Biochemist: A lysine stands out in this site, on a target loop that meets the nanobody's framework rather than its CDRs. The target is the flagellar protein FliL from Alteromonadaceae, possibly just one domain of it.

Target: MLSKKWRWIGLICLMMSGQNAMGAYAYYGLEPDIVTNYLSESSKNLGYVRVTVELMLEDANHLETAEHHAPLLRATTIDIFGRQPEEKVKSLTGREEIRQDVLRTLRELMQQETGSPLVKDVIFTKYLYQG

Starting nanobody: QVQLVESGGGLVQAGGSLRLSCAASGRTSVIFSMGWFRQAPGKERDIVAAIFFEYDRTYYADSVKGRFTISRDNAKNTVYLQMNSLKPEDTAVYYCNALYLDTVNGPIYLSWGQGTQVTVSS

Backbone model:
């Protein structure tokens, strides 16, 4: 459900969040899946990572603002992944470091663009690599 | 299905230049990255350069940095490798490859070209 129709899931989450707006988070999926190469000096092929990224927003009222800035949020996330070395992308510790870097960077970016960090957390709901 | 055709290889003297082209064909496919690899006689195939279409990023192997430039023509789904200050060590078969999608969130495919010979004489 979540991975197939995130626009629909986003609408469902908005409706559910609308019912609980006074104390509920909202989730915004960065569609489509992020597919990018990672840096490898020893790669014999173009390696890639495929990630499904969900943003947990600090407040359901921020959903429209997140949607407005989605191209920037997505491009920034792609850029971060594209700079990572192979060993970092492929390790559990490295994955968590990347997640934290994405979270920090997106919060800083949204603070600059909107006056609020907007993003409470970043969630990788699918994380696959090949190469 | 993306098909790749390399061209522009040949014989050149050291210090010379060549420009390789890789034309991608395949209706409705979305290519998200393309790269150049090379294989010298008796060696394994190694990456030379890559370009990531979505965020316009390039990668270069250390051995070619400053001498080679990868670029693209969005209108033609064509990628170029401008090779300057060529050295005998650059002699190899140069292969283009591409990673692409036929549908959003669908399978990722990899295609290779047939290769083009570059020979740099001393």
């Amino acid at each position: 459900m979540l991975s197939k129709k995130w626009r629909w899931i986003g609408l469902i989450c908005l409706m559910m969040s609308g019912q609980n707006a006074m104390g509920a988070y909202a989730y915004y999926g960065l569609e489509p899946d992020i597919v990018t190469n990672y840096l490898s000096e020893s790669s014999k092929n173009l390696g890639y990572v495929r990630v499904t990224v969900e943003l947990m927003l600090e407040d359901a009222n921020h959903l429209e603002t997140a949607e407005h800035h989605a191209p920037l949020l997505r491009a920034t996330t792609i850029d971060i992944f594209g700079r990572q070395p192979e060993e970092k992308v492929k390790s559990l510790t490295g994955r968590e470091e990347i997640r934290q870097d994405v979270l920090r960077t997106l919060r800083e970016l949204m603070q600059q663009e909107t006056g609020s960090p907007l993003v409470k957390d970043v969630i990788f709901t699918k994380y696959l690599y090949q190469g | 299905q993306v098909q790749l055709v390399e061209s522009g290889g040949g014989l050149v003297q050291a210090g010379g230049s060549l420009r390789l082209s890789c034309a991608a064909s395949g209706r409705t496919s979305v290519i998200f990255s393309m790269g150049w690899f090379r294989q010298a006689p008796g060696k394994e195939r190694d990456i030379v350069a890559a370009i990531f279409f979505e965020y316009d990023r390039t990668y270069y192997a250390d051995s070619v940095k400053g001498r080679f430039t990868i670029s693209r023509d969005n209108a033609k789904n064509t990628v170029y490798l401008q090779m300057n200050s060529l050295k005998p060590e650059d002699t190899a078969v140069y292969y283009c490859n591409a990673l692409y999608l036929d549908t959003v969130n669908g399978p990722i495919y990899l295609s290779w070209g047939q290769g083009t010979q570059v020979t740099v004489s001393s």

Structural biologist: That lysine is target Lys44, which forms a salt bridge with binder Glu44. Numbering runs sequentially along each chain, not by an antibody scheme. The CDRs reach the target's strands and a helix nearby. All structures and binding effects we discuss are computed, and none should be taken as a laboratory result.

Biochemist: What does F52Y do in CDR2?

Structural biologist: It underperforms the starting design in silico. Binder Phe52 rests against target Asn37, whereas the tyrosine design has no reliable pose. The added hydroxyl may lack room or a partner, though no contacts are available to confirm that.

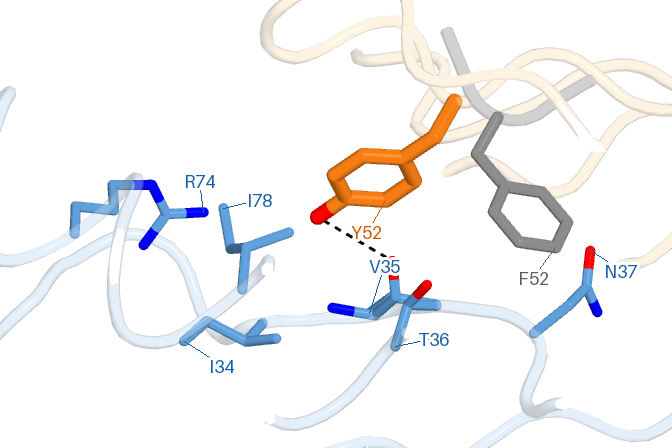
F52Y near target Val35, Thr36 and Asn37, with the old side chain gray, the new one orange and target residues blue. In every panel, a dashed line is a polar contact in that particular model; the description keeps to bonds found in a majority of the models.

Biochemist: And I108L, in CDR3?

Structural biologist: Predicted affinity increases, and this becomes the baseline. Both side chains lie against target Val35, Tyr48 and Arg50. Elsewhere, some packing on target Lys44 and Leu46 passes to other binder residues, and binder Ser33 loses its hydrogen bond to target Asn37. Leucine's branching may fit the strand surface better, but the contacts don't settle it.

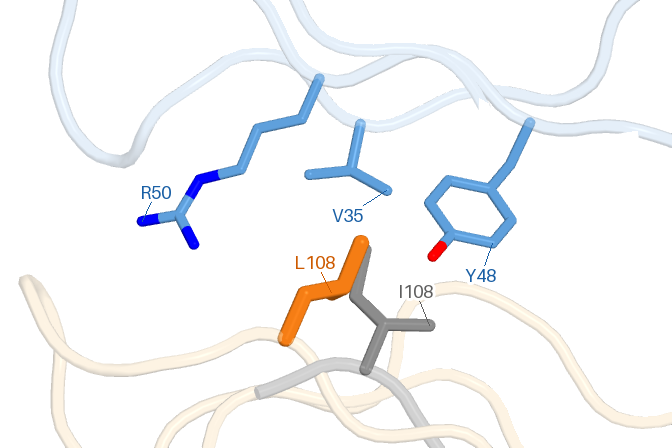
I108L beside target Val35, Tyr48 and Arg50.

Biochemist: What about N97S, at the base of CDR3?

Structural biologist: The calculation strongly favors it, so it joins I108L in the baseline. Binder Asn97 has no stable contact in the I108L design, while serine sits against target Leu46. Binder Ser33 regains its bond to target Asn37, and binder Phe37 again meets target Lys44 and Leu46. I infer that the smaller side chain lets the target loop settle against the framework.

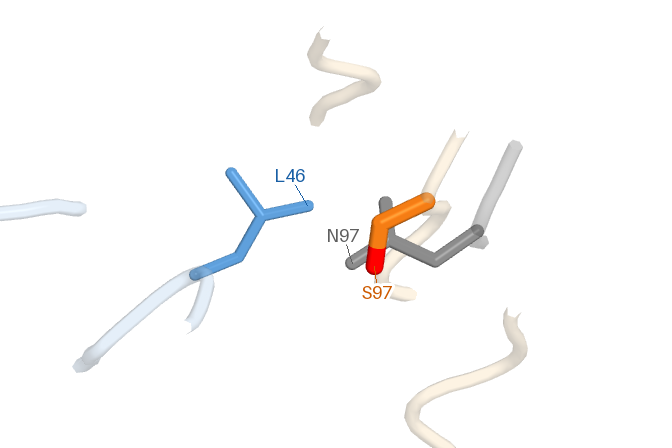
N97S beside target Leu46.

Biochemist: How does S33G + L108V fare?

Structural biologist: It is expected to hurt badly, and the design cannot be placed with confidence. Glycine removes the CDR1 hydroxyl that bonds to target Asn37, while valine shortens the side chain covering target Val35 and Tyr48. Either loss could matter, and the pair doesn't separate them.

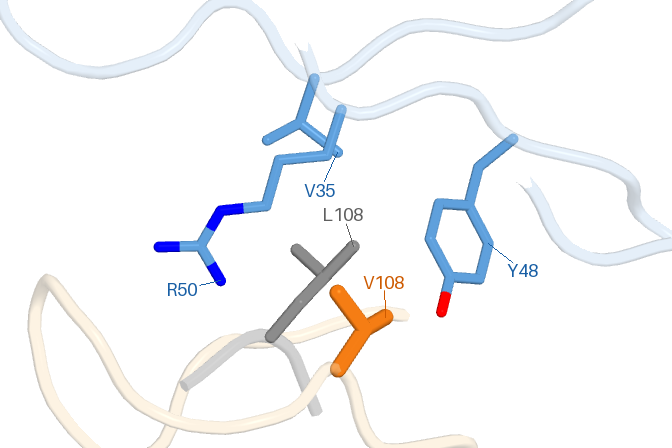
The L108V replacement near target Val35, Tyr48 and Arg50.

Biochemist: Take P107E, in CDR3.

Structural biologist: Predicted affinity decreases sharply. Binder Pro107 only grazes target Arg50, and glutamate finds no lasting partner, despite that positive charge nearby. The framework also loses the salt bridge from binder Asp46 to target Lys44. Proline's value may lie in holding the loop's shape.

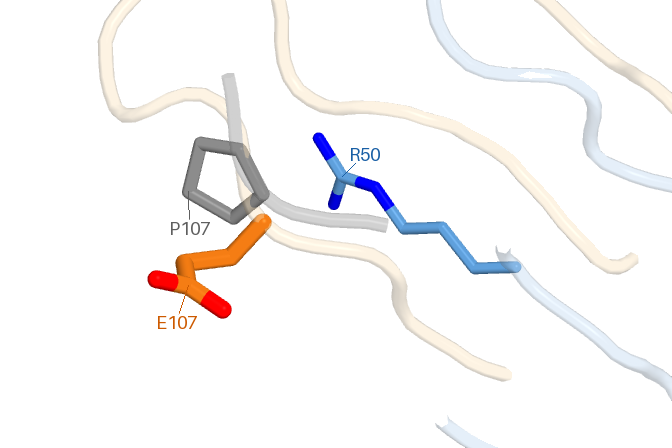
P107E near target Arg50.

Biochemist: What happens with F32I in CDR1?

Structural biologist: It underperforms the baseline in silico by a wide margin. Isoleucine still touches target Val35, as phenylalanine does, but the pose moves. CDR2 picks up contacts with target Thr36, Arg74 and Ala75, while the bond from binder Ser33 to target Asn37 disappears. The ring probably helps seat the nanobody in a way that a smaller, branched side chain cannot.

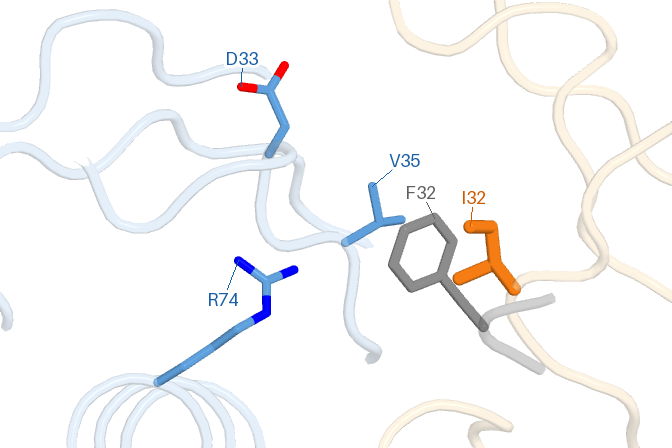
F32I among target Asp33, Val35 and Arg74.

Biochemist: And R57Y + V104M, spanning CDR2 and CDR3?

Structural biologist: The pair is strongly disfavored by the calculation. In the baseline, binder Arg57 lies against target Gly82 on the helix and hydrogen-bonds to its backbone, while binder Val104 rests on target Glu31 and Pro32. With both replaced, no trustworthy pose emerges, and I can't apportion the damage.

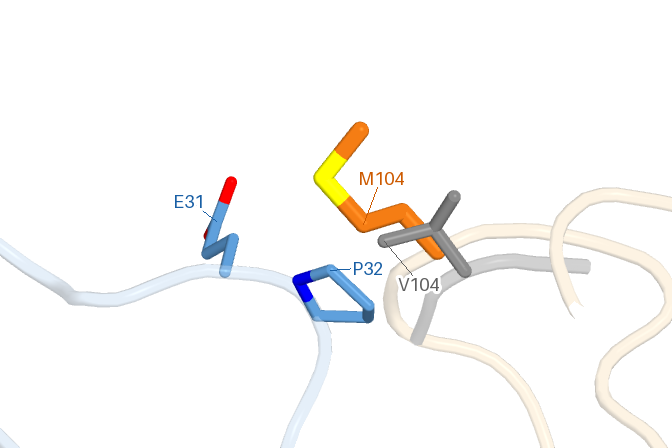
The V104M replacement near target Glu31 and Pro32.

Biochemist: What does R57L do alone?

Structural biologist: It is expected to hurt a great deal, and the binding mode becomes uncertain. Leucine offers a hydrophobic surface, but its side chain cannot donate a hydrogen bond to target Gly82. That suggests arginine's reach and polar tip both matter at this helix.

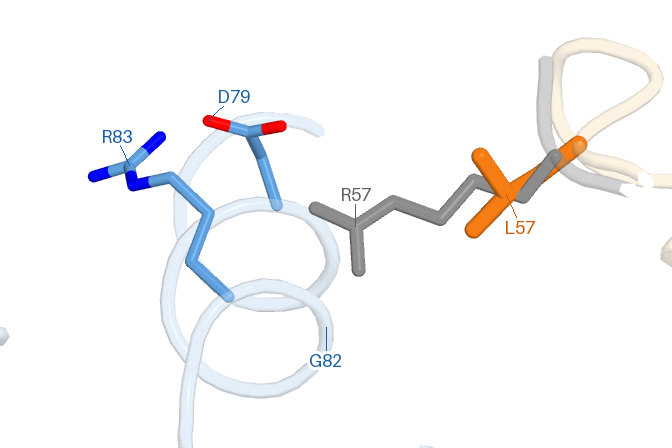
R57L, with the variant laid onto the earlier design's pose, near target Asp79, Gly82 and Arg83.

Biochemist: How about G106Q in CDR3?

Structural biologist: Predicted affinity decreases steeply, with no dependable pose. Binder Gly106 uses its backbone to hydrogen-bond to target Arg50. Glutamine could crowd that approach or resist a backbone conformation that glycine adopts easily.

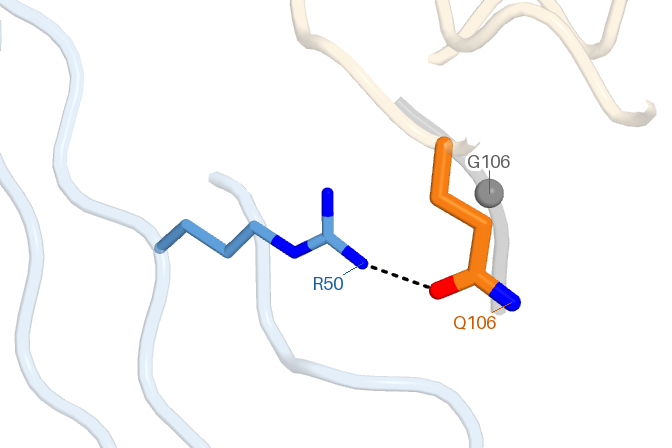
G106Q beside target Arg50.

Biochemist: And its neighbor, with N105E?

Structural biologist: The calculation heavily disfavors it. Binder Asn105 just brushes target Glu31 and Arg50, and glutamate holds no consistent contact. The nanobody shifts, losing the bond from its Ser33 to target Asn37 and the packing of its Phe37 on target Lys44 and Asn45. Repulsion from target Glu31 or an altered loop shape is possible, but the local contacts explain little.

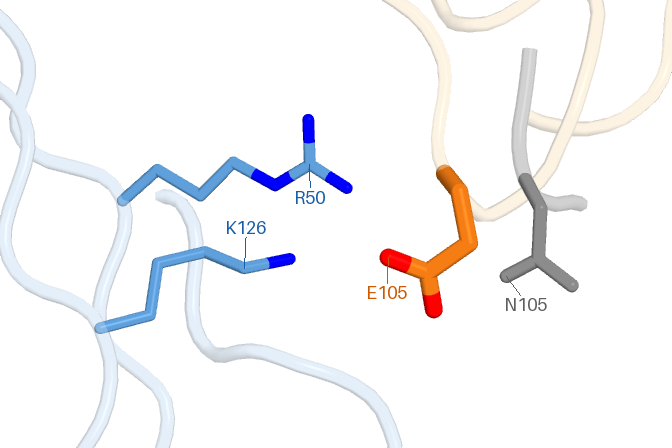
N105E, with the old binder laid onto the new pose, near target Arg50 and Lys126.

Biochemist: What comes of F52W + N105G?

Structural biologist: That design greatly underperforms in silico and has no convincing pose. Binder Phe52 now sits against target Asn37 and Leu39, where tryptophan may be too bulky, which would fit the tyrosine result. But glycine could also loosen CDR3, so neither replacement takes the blame alone.

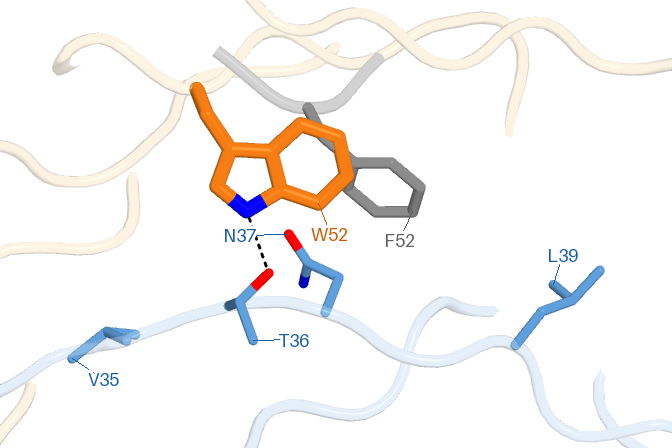
The F52W replacement near target Val35, Thr36, Asn37 and Leu39.

Biochemist: What about F52L + L110E?

Structural biologist: It is expected to help, and both replacements enter the baseline. Binder Leu52 keeps the contact with target Asn37, though not with Leu39. In CDR3, Glu110 packs against target Asn45 and Leu46 as leucine does, and adds a hydrogen bond to the Leu46 backbone. Binder Val30 also gains target Pro32, and binder Leu108 regains target Arg50. Less bulk at 52 and a polar tip at 110 are both plausible benefits, but neither is isolated.

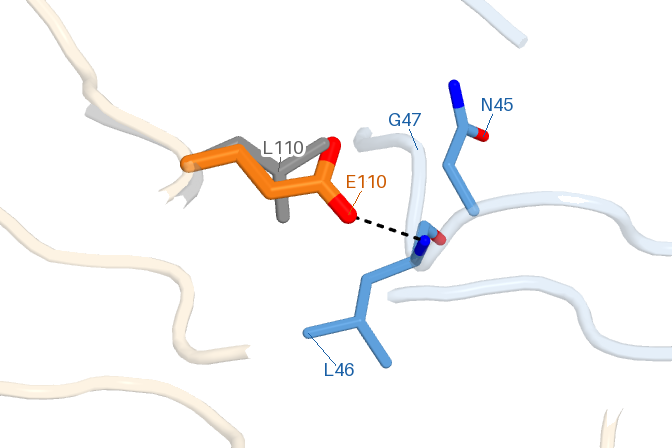
The L110E replacement beside target Asn45, Leu46 and Gly47.

Biochemist: How does S33G + R57Q compare with that baseline?

Structural biologist: Predicted affinity decreases greatly, and the pose is unresolved. Glycine gives up the side-chain bond to target Asn37. Glutamine can donate hydrogen bonds, but it is neutral and may be too short to reach target Gly82. This agrees with the other designs changed at these positions, without showing which loss dominates.

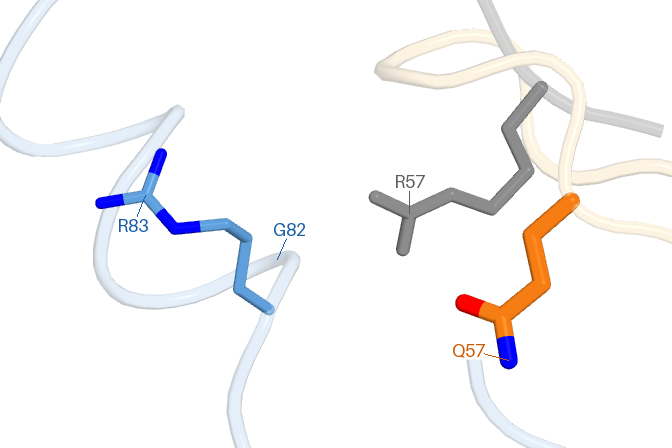
The R57Q replacement near target Gly82 and Arg83.

Biochemist: What does Y59T do in CDR2?

Structural biologist: It is strongly disfavored by the calculation. Binder Tyr59 lies on target Leu39 and Ser40, and hydrogen-bonds to the backbone of Ser40 and Glu41 as well as to the Glu41 side chain. Threonine scarcely reaches target Leu39. The pose shifts, and binder Asp46 loses its salt bridge to target Lys44. A hydroxyl seems to need the ring's length to be useful here.

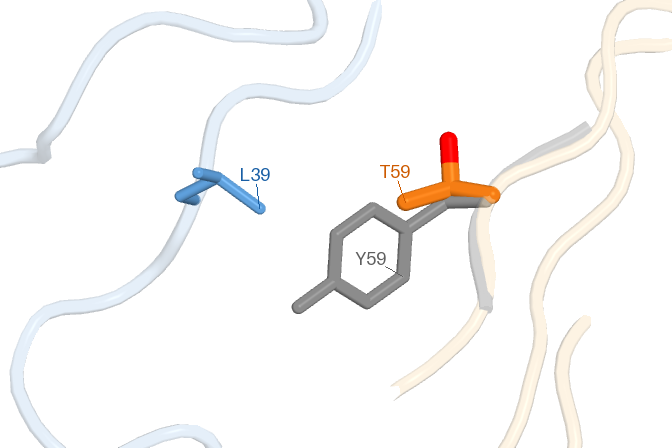
Y59T, with the old binder laid onto the new pose, near target Leu39.

Biochemist: And E110H?

Structural biologist: It is expected to hurt substantially. Histidine retains the contact with target Asn45 and the bond to the Leu46 backbone, but no longer packs on Leu46. Binder Ile47 also loses target Leu39 and Ser43. The hydrogen bond alone appears insufficient; leucine and glutamate both pack on target Leu46, perhaps fitting where a rigid ring does not.

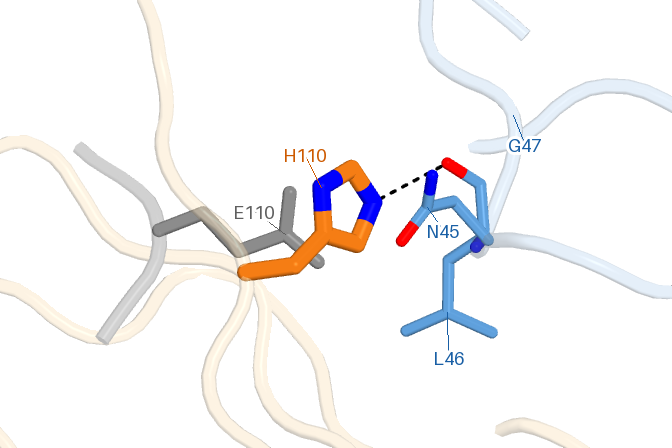
E110H beside target Asn45, Leu46 and Gly47.

Biochemist: Which design comes out best overall?

Structural biologist: The one carrying F52L + N97S + I108L + L110E. It far outperforms the starting nanobody in silico, and its interface is predicted with confidence.

Final nanobody: QVQLVESGGGLVQAGGSLRLSCAASGRTSVIFSMGWFRQAPGKERDIVAAILFEYDRTYYADSVKGRFTISRDNAKNTVYLQMNSLKPEDTAVYYCSALYLDTVNGPLYESWGQGTQVTVSS

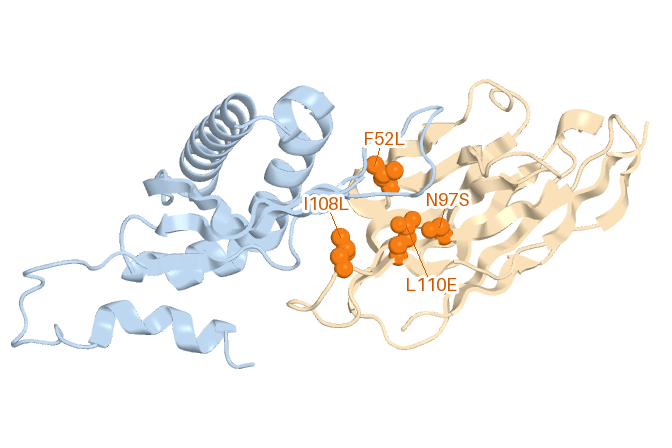
The whole final complex, with the target pale blue, the binder pale orange and side chains that differ from the start as orange spheres.

Biochemist: So what does this target want from a binder?

Structural biologist: Along the target loop from Leu39 to Leu46, the predictions favor close packing with polar anchors. That means a small serine at binder position 97, the long aromatic Tyr59, and a side chain at 110 that packs on target Leu46. Binder Phe37 also packs here, while binder Glu44 and Asp46 pair with target Lys44, though those framework residues are never varied.

On the target's strands, the predictions favor the ring of binder Phe32 and leucine at 108 against target Val35, with binder Gly106 bonding to target Arg50. They also lean toward keeping binder Ser33 for target Asn37, although it is only replaced in pairs. At the helix, they prefer the long hydrogen-bond donor Arg57 facing target Gly82.

The calculations argue against enlarging binder position 52, adding glutamine at 106, putting histidine at 110, or placing glutamate at 105 or 107, even with target Arg50 nearby. Glutamate at 110 and leucine at 52 are favored as a pair, so I would keep them together.